# Mutating a nanobody against a DUF1330 protein

The target is a DUF1330 domain-containing protein from Pseudovibrio: MTQEEENTAVYAIVQLSIHDVDRYFNDYSAHLGSISARHGVERIAVSQHPDVIEGTYQKENTLILKFASRAVFDAWYNDPEYQPYKKIRHSVTDPNASTIVVLPAFQG

The starting nanobody, numbered sequentially along its chain: QVQLQESGGGLVQAGGSLRLSCAASGNSRDLYLMGWYRQAPGKEREFVAAISREGNTYYADSVKGRFTISRDNAKNTVYLQMNSLKPEDTAVYYCASAFNLYWGQGTQVTVSS

Computed backbone of the complex, before any changes:
């Protein structure tokens, strides 16, 4: 059933190493509530210091975000209103310690 | 939806202290990260402090060491303890949640010299 896969939720696992707190909150975070809400972004799990049980992992801001589909993630990530803020996020986070990866919901 | 109600503002002399409260209700995911912003006349709104449900805090450089943010998760209430107040701290202080989707109506803080 390709339609079920096309409508399958996706999860973004986001890790951010923030190095400029004032700019992150003033210039980025302060402006994103409505953009995220418009796309129905759900925050499934959030931790500023995830507990590392096994292996090597940078203990940095980690979020799991749920999107209704891959198309919805793409619409959010490529939203023209978001692009200037995405640039700000890149400038206030370390690109060598920050990632976004997208997984489809497990179908079982 | 989220409802946010600030209280505790007022007039205080420089060097004094005030404690702001923000009572919140709504979906728990929308209350994970809560914070304070302020806006002085003729200026843009600026970040003051934020606190996560885990208790991790962030502060603007201009208030570090003078302001302390805390929260009581059982009451869904966030506090801002403001010490060593300066006239430049004069502003309307706003509580925000849901990564700044929801905002309170604001409480006035006036610091006289």
């Amino acid at each position: 059933m390709t339609q079920e896969e096309e409508n399958t939720a996706v999860y973004a696992i986001v890790q951010l190493s923030i190095h400029d707190v004032d700019r992150y909150f003033n210039d980025y975070s302060a402006h994103l509530g409505s953009i995220s809400a418009r796309h129905g972004v759900e925050r499934i799990a959030v931790s500023q210091h995830p507990d590392v049980i096994e292996g090597t992992y940078q203990k940095e801001n980690t979020l799991i975000l749920k999107f209704a589909s891959r198309a919805v993630f793409d619409a959010w990530y490529n939203d023209p209103e978001y692009q200037p803020y995405k640039k700000i996020r890149h400038s206030v986070t370390d690109p060598n310690a920050s990632t976004i990866v997208v997984l489809p919901a497990f179908q079982g | 939806q989220v409802q946010l109600q600030e209280s505790g503002g007022g007039l205080v002399q420089a060097g004094g202290s005030l404690r702001l409260s923000c009572a919140a209700s709504g979906n728990s995911r929308d209350l994970y990260l809560m914070g304070w912003y302020r806006q002085a006349p003729g200026k843009e709104r600026e970040f003051v402090a934020a606190i996560s449900r885990e208790g991790n805090t962030y502060y603007a450089d201009s208030v570090k060491g003078r302001f302390t943010i805390s929260r009581d998760n059982a009451k869904n209430t966030v506090y801002l303890q403001m010490n060593s107040l300066k006239p430049e701290d004069t502003a309307v202080y706003y509580c925000a949640s849901a990564f700044n989707l929801y905002w309170g109506q604001g409480t006035q803080v006036t610091v006289s010299s």

All structures and binding effects here are computed predictions, not measurements.

## Design 1: F99D

In the starting nanobody, Phe99 of CDR3 packs against target Arg43 and shares a backbone hydrogen bond with target Gly33. What happens with aspartate there?

Result: F99D is expected to help, and this design becomes the reference. Asp99 keeps the backbone bond, packs against target Leu32 and forms a salt bridge with Arg43. A negative charge probably suits that positive neighbor better than a ring does.

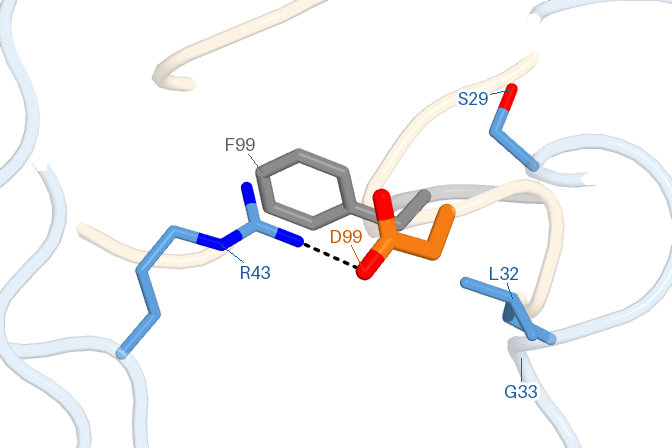
F99D with target Ser29, Leu32, Gly33 and Arg43; in the close-ups, the old side chain is gray, the new one orange and the target blue. Dashes in these pictures mark polar contacts in a single prediction; the text follows the consensus of the predictions, so the two can differ.

## Design 2: D99P

Binder Asp99 now engages target Leu32, Gly33 and Arg43. How does proline compare?

Result: D99P is predicted to impair binding severely, and no reliable complex emerges. Proline lacks both the charge and a backbone NH, and its ring may distort the loop. Asp99 stays.

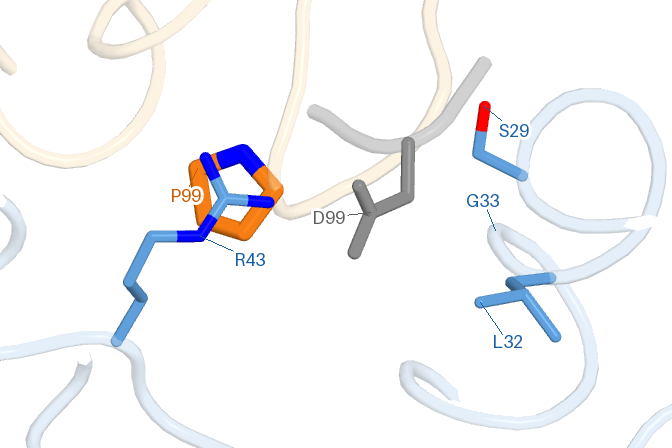
D99P laid onto the reference pose, with target Ser29, Leu32, Gly33 and Arg43.

## Design 3: Y32K

Binder Tyr32, in CDR1, rests against Val46 on a target strand. What does lysine do here?

Result: The design is far less likely to bind, by the model, which cannot place it with confidence. Lysine probably covers the nonpolar valine poorly and brings positive charge near target Arg43. Tyr32 remains.

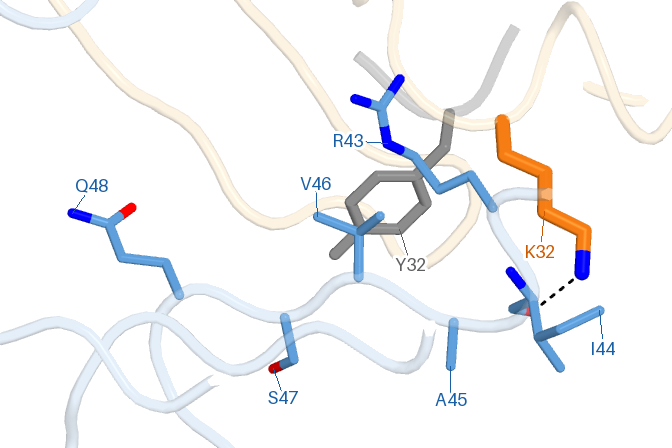
Y32K with target Arg43, Ile44, Ala45, Val46, Ser47 and Gln48.

## Design 4: E54N

Binder Glu54, in CDR2, packs against target Ser47 and hydrogen-bonds to it. How does the shorter, neutral asparagine fare?

Result: It comes out far behind in the prediction, with an uncertain pose, so Glu54 stays. Lost reach, lost charge or both could be responsible.

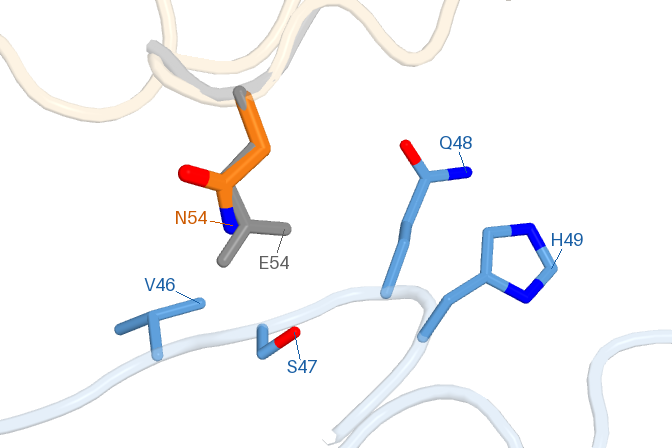
E54N laid onto the reference pose, with target Val46, Ser47, Gln48 and His49.

## Design 5: E54Q

Glutamine matches binder Glu54 in length but is uncharged. What follows when it takes over the place beside target Ser47?

Result: E54Q is expected to hurt badly and is dropped. Gln54 only grazes target Val46 and Ser47, and the hydrogen bond disappears. Length alone seems insufficient, perhaps because a carboxylate accepts hydrogen bonds more strongly than an amide.

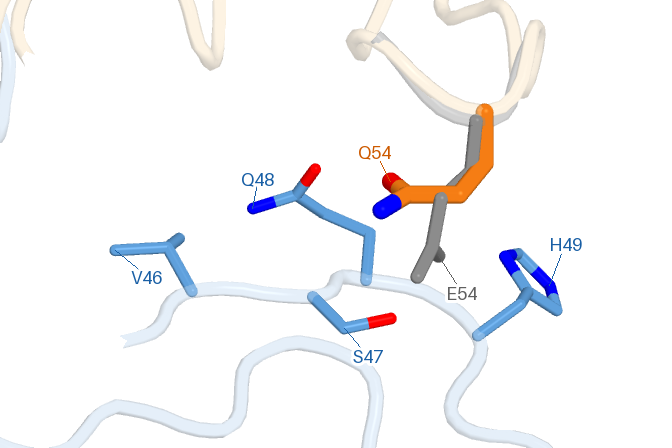
E54Q with target Val46, Ser47, Gln48 and His49.

## Design 6: A98L

Binder Ala98, in CDR3, makes only faint contact with target Gly33 and Arg43. What does the larger leucine change?

Result: Predicted binding is about the same, and the reference keeps Ala98. Leu98 reaches target Phe25, but binder Ala50 loses contact with that ring, and binder Arg29 trades its salt bridge with target Glu42 for a backbone hydrogen bond to Arg43. Gains and losses may cancel.

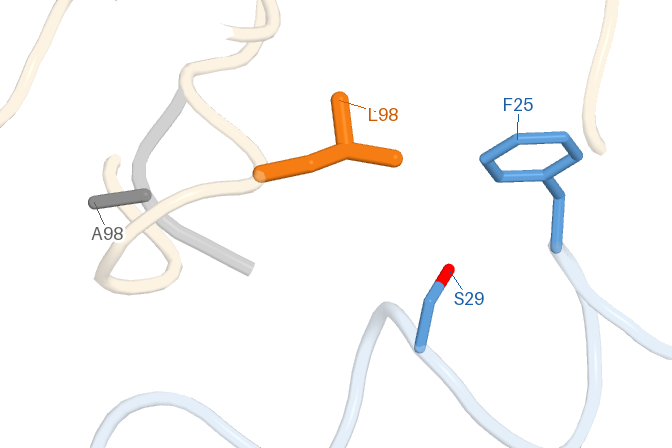
A98L with target Phe25 and Ser29, the old binder laid onto the new pose.

## Design 7: Y32N and S52D

Binder Tyr32 leans on target Val46, while Ser52 in CDR2 just brushes target Gln48. What if they become asparagine and aspartate, respectively?

Result: The pair is predicted to impair binding greatly, leaving no dependable pose, and neither mutation is kept. Losing the ring or adding charge near binder Glu54 could be costly, but the effects cannot be separated.

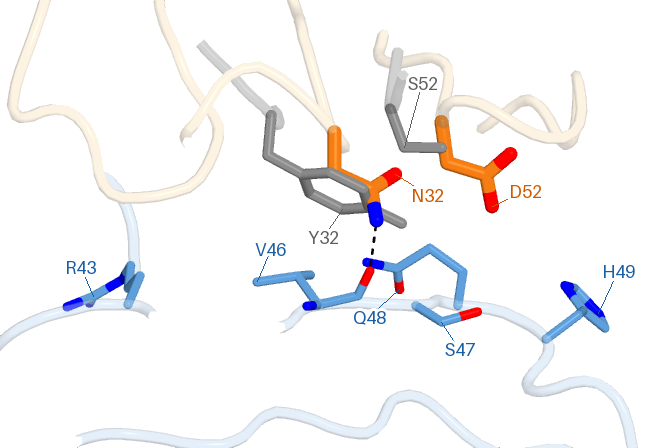
Y32N and S52D with target Arg43, Val46, Ser47, Gln48 and His49.

## Design 8: Y32R

Arginine has a flat, charged tip on a flexible chain. How does it compare with binder Tyr32 against target Val46?

Result: Y32R falls far behind in the prediction, with no trustworthy placement. As with lysine, the likely trouble is trading an aromatic ring for positive charge near target Arg43. The reference stands.

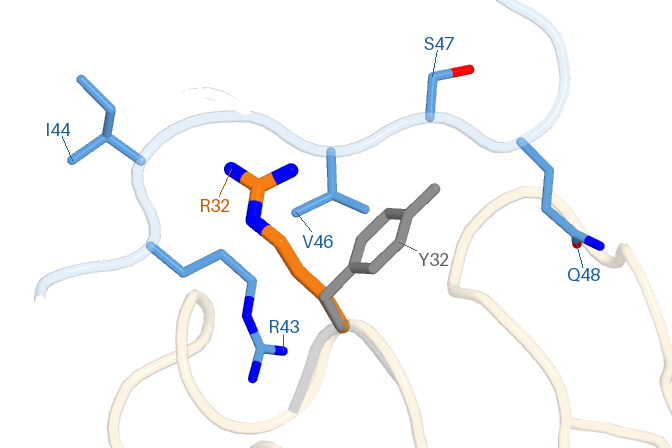
Y32R laid onto the reference pose, with target Arg43, Ile44, Val46, Ser47 and Gln48.

## Design 9: L33Y

Binder Leu33, in CDR1, lies at the edge of contact with target Phe25. What is the effect of tyrosine?

Result: By the model, this design is much less likely to bind, and its pose is unresolved. The ring may crowd a site where binder Phe47 and Tyr58 already surround Phe25. Leu33 stays.

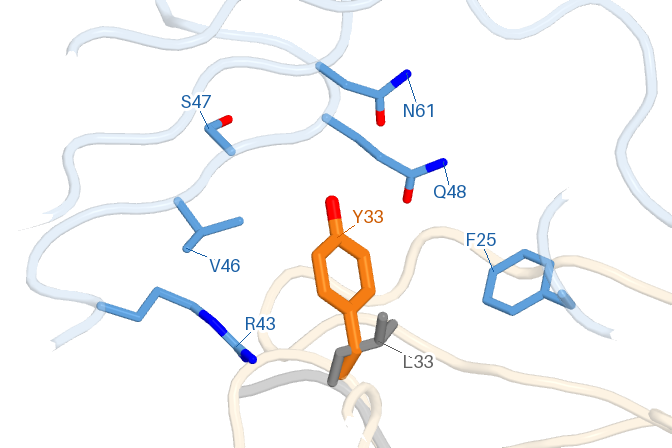
L33Y laid onto the reference pose, with target Phe25, Arg43, Val46, Ser47, Gln48 and Asn61.

## Design 10: Y32W and A98V

Binder Tyr32 packs against target Val46, and binder Ala98 skims target Gly33 and Arg43. How do tryptophan at 32 and valine at 98 fare together?

Result: They are predicted to improve binding, and both enter the reference. Trp32 spans target Arg43 and Val46. Val98 packs against target Phe25, and its backbone hydrogen-bonds to target Ser29 and Ala30, while binder Asn100 loses its bond to Ser29. Broader packing probably helps, though neither mutation can be credited alone.

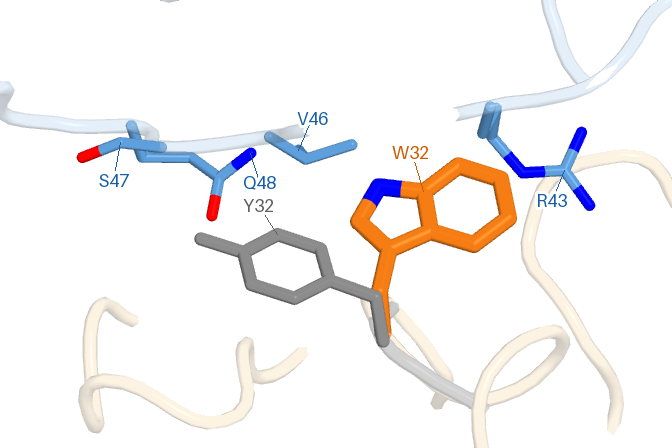
Y32W with target Arg43, Val46, Ser47 and Gln48.

## Design 11: E54D

In this reference, binder Glu54 hydrogen-bonds to target Ser47 and the Gln48 backbone, and packs against Ser47. What happens with aspartate, equally charged but shorter?

Result: E54D is expected to hurt greatly, so Glu54 remains. Asp54 still bonds to Ser47 but loses the packing and the Gln48 bond, and binder Arg29 lets go of the target's Arg43 backbone. Alongside the amide variants, this suggests that both reach and charge matter.

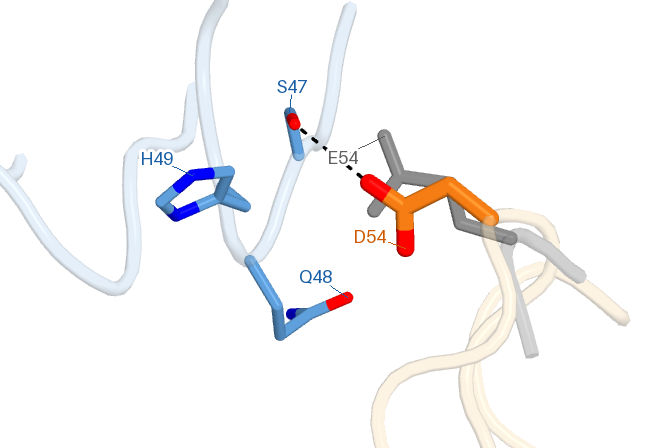
E54D with target Ser47, Gln48 and His49.

## Design 12: Y58T

Binder Tyr58, in CDR2, packs against target Val21, Phe25 and Gln48 and hydrogen-bonds to target Asn61. How does threonine, which also has a hydroxyl, compare?

Result: Y58T is predicted to impair binding sharply, and the model finds no convincing complex. Threonine is probably too short to fill the space or reach Asn61. Tyr58 is retained.

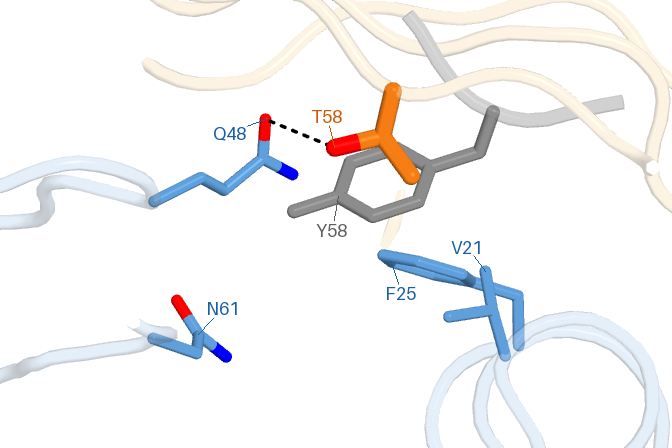
Y58T with target Val21, Phe25, Gln48 and Asn61.

## Design 13: N100G

Binder Asn100, in CDR3, sits against Ala30 on a target helix. What does removing its side chain do?

Result: N100G comes out ahead in the prediction and joins the reference. Gly100 has only slight contact with target Ser29 and Ala30, so new contacts do not explain the gain. Glycine may relieve crowding or let the loop bend more easily.

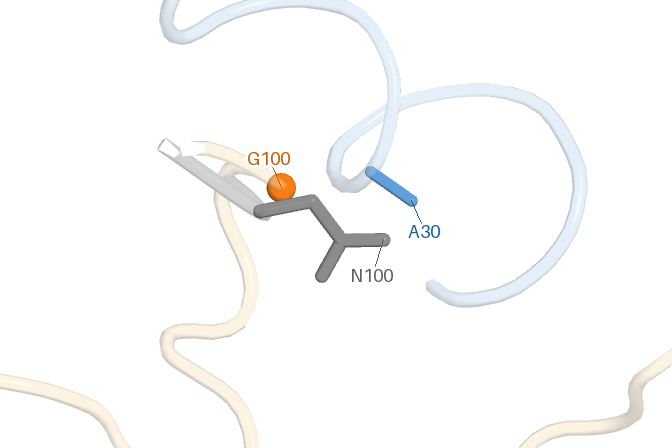
N100G with target Ala30.

## Design 14: D99A and G100R

Binder Asp99 now packs against target Gly33 and shares a backbone bond with it, while binder Gly100 grazes target Ser29 and Ala30. What if they become alanine and arginine, respectively?

Result: The design is far less likely to bind, by the model, and has no reliable pose. Lost negative charge near target Arg43, added bulk beside the helix, or both may be responsible. Neither mutation carries forward.

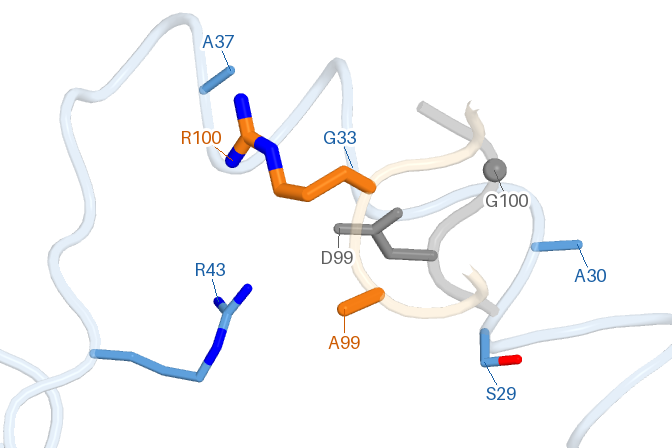
D99A and G100R laid onto the reference pose, with target Ser29, Ala30, Gly33, Ala37 and Arg43.

## Design 15: D99V

Binder Asp99 meets target Gly33 through packing and a backbone hydrogen bond. How does the nonpolar, branched valine fare?

Result: D99V is expected to hurt considerably and is set aside. Val99 keeps the backbone bond but loses the packing. Shape or charge may matter, though this reference shows no Asp99 salt bridge, so the contacts explain little of the drop.

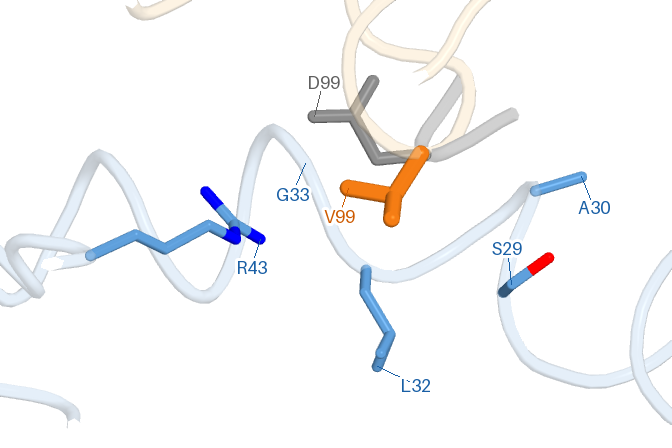
D99V with target Ser29, Ala30, Leu32, Gly33 and Arg43.

## Design 16: G100E

Binder Gly100 makes only glancing contact with target Ser29 and Ala30. What does glutamate do there?

Result: The prediction puts G100E far behind, and Gly100 stays. Glu100 packs against Ala30, but binder Val98 loses its backbone bond to that residue. A side chain here may push the loop away from the helix.

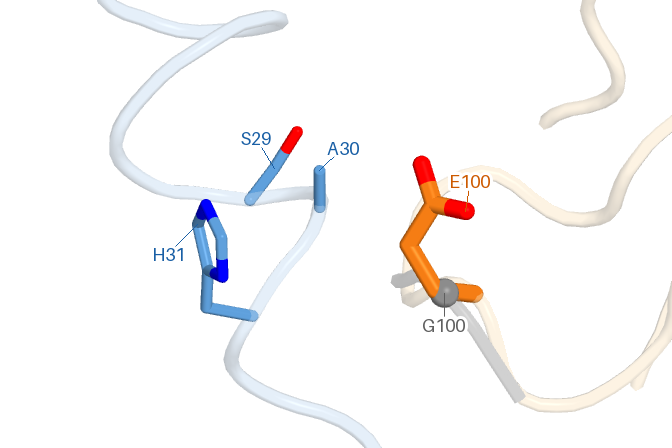
G100E with target Ser29, Ala30 and His31.

## Design 17: W32Q and E54D

Binder Trp32 now covers target Arg43, Val46 and Leu63, while binder Glu54 holds target Ser47 and the Gln48 backbone. What follows with glutamine at 32 and aspartate at 54?

Result: The pair is predicted to impair binding and is not kept. Gln32 scarcely reaches Val46, and Asp54 retains only the Ser47 bond. Both losses may contribute, but E54D alone cost more against an earlier reference, so the share due to W32Q is unclear.

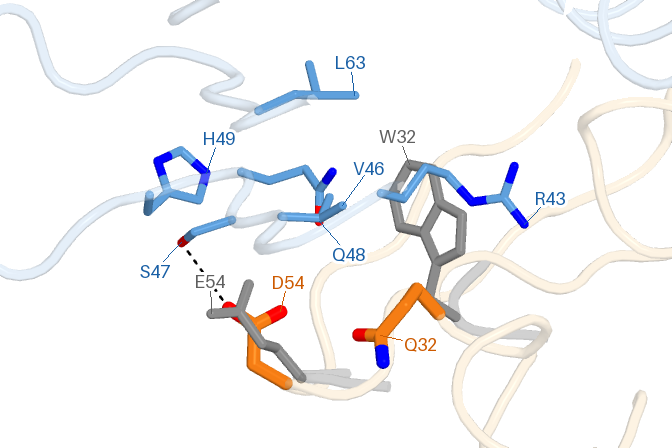
W32Q and E54D with target Arg43, Val46, Ser47, Gln48, His49 and Leu63.

## The final nanobody

Design 13 is the best overall, carrying Y32W, A98V, F99D and N100G. It comes out far ahead of the start in the prediction, with a confidently modeled interface.

Its sequence: QVQLQESGGGLVQAGGSLRLSCAASGNSRDLWLMGWYRQAPGKEREFVAAISREGNTYYADSVKGRFTISRDNAKNTVYLQMNSLKPEDTAVYYCASVDGLYWGQGTQVTVSS

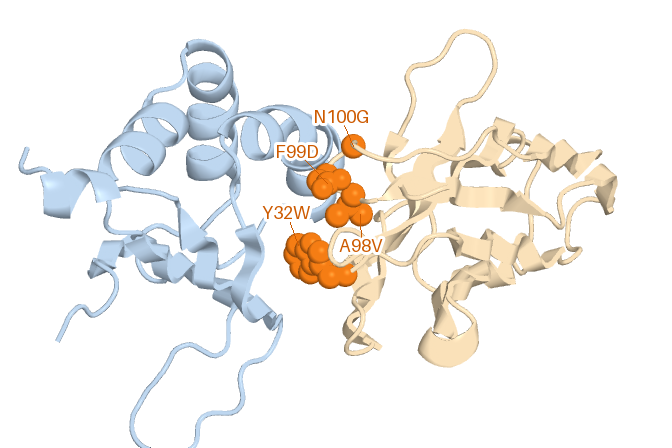
The final complex, with the target pale blue, the binder pale orange and side chains that differ from the start as orange spheres.

## What this target wants

The predictions favor aromatic cover on two patches. Target Arg43, Val46 and Leu63 suit a broad ring at binder position 32, with tryptophan favored in combination with Val98. Target Phe25 is enclosed by binder Leu33, Phe47, Ala50, Val98 and Tyr58, whose hydroxyl also reaches target Asn61.

At target Ser47 and Gln48, the predictions favor glutamate at binder position 54, apparently for both length and charge. Along the target helix from Ser29 to Gly33, they favor backbone hydrogen bonds from binder Val98 and Asp99, followed by glycine at 100.

In the binder, they argue against positive charge at 32, tyrosine at 33, a shorter or neutral residue at 54, loss of the ring at 58, proline or valine at 99, and a long side chain at 100.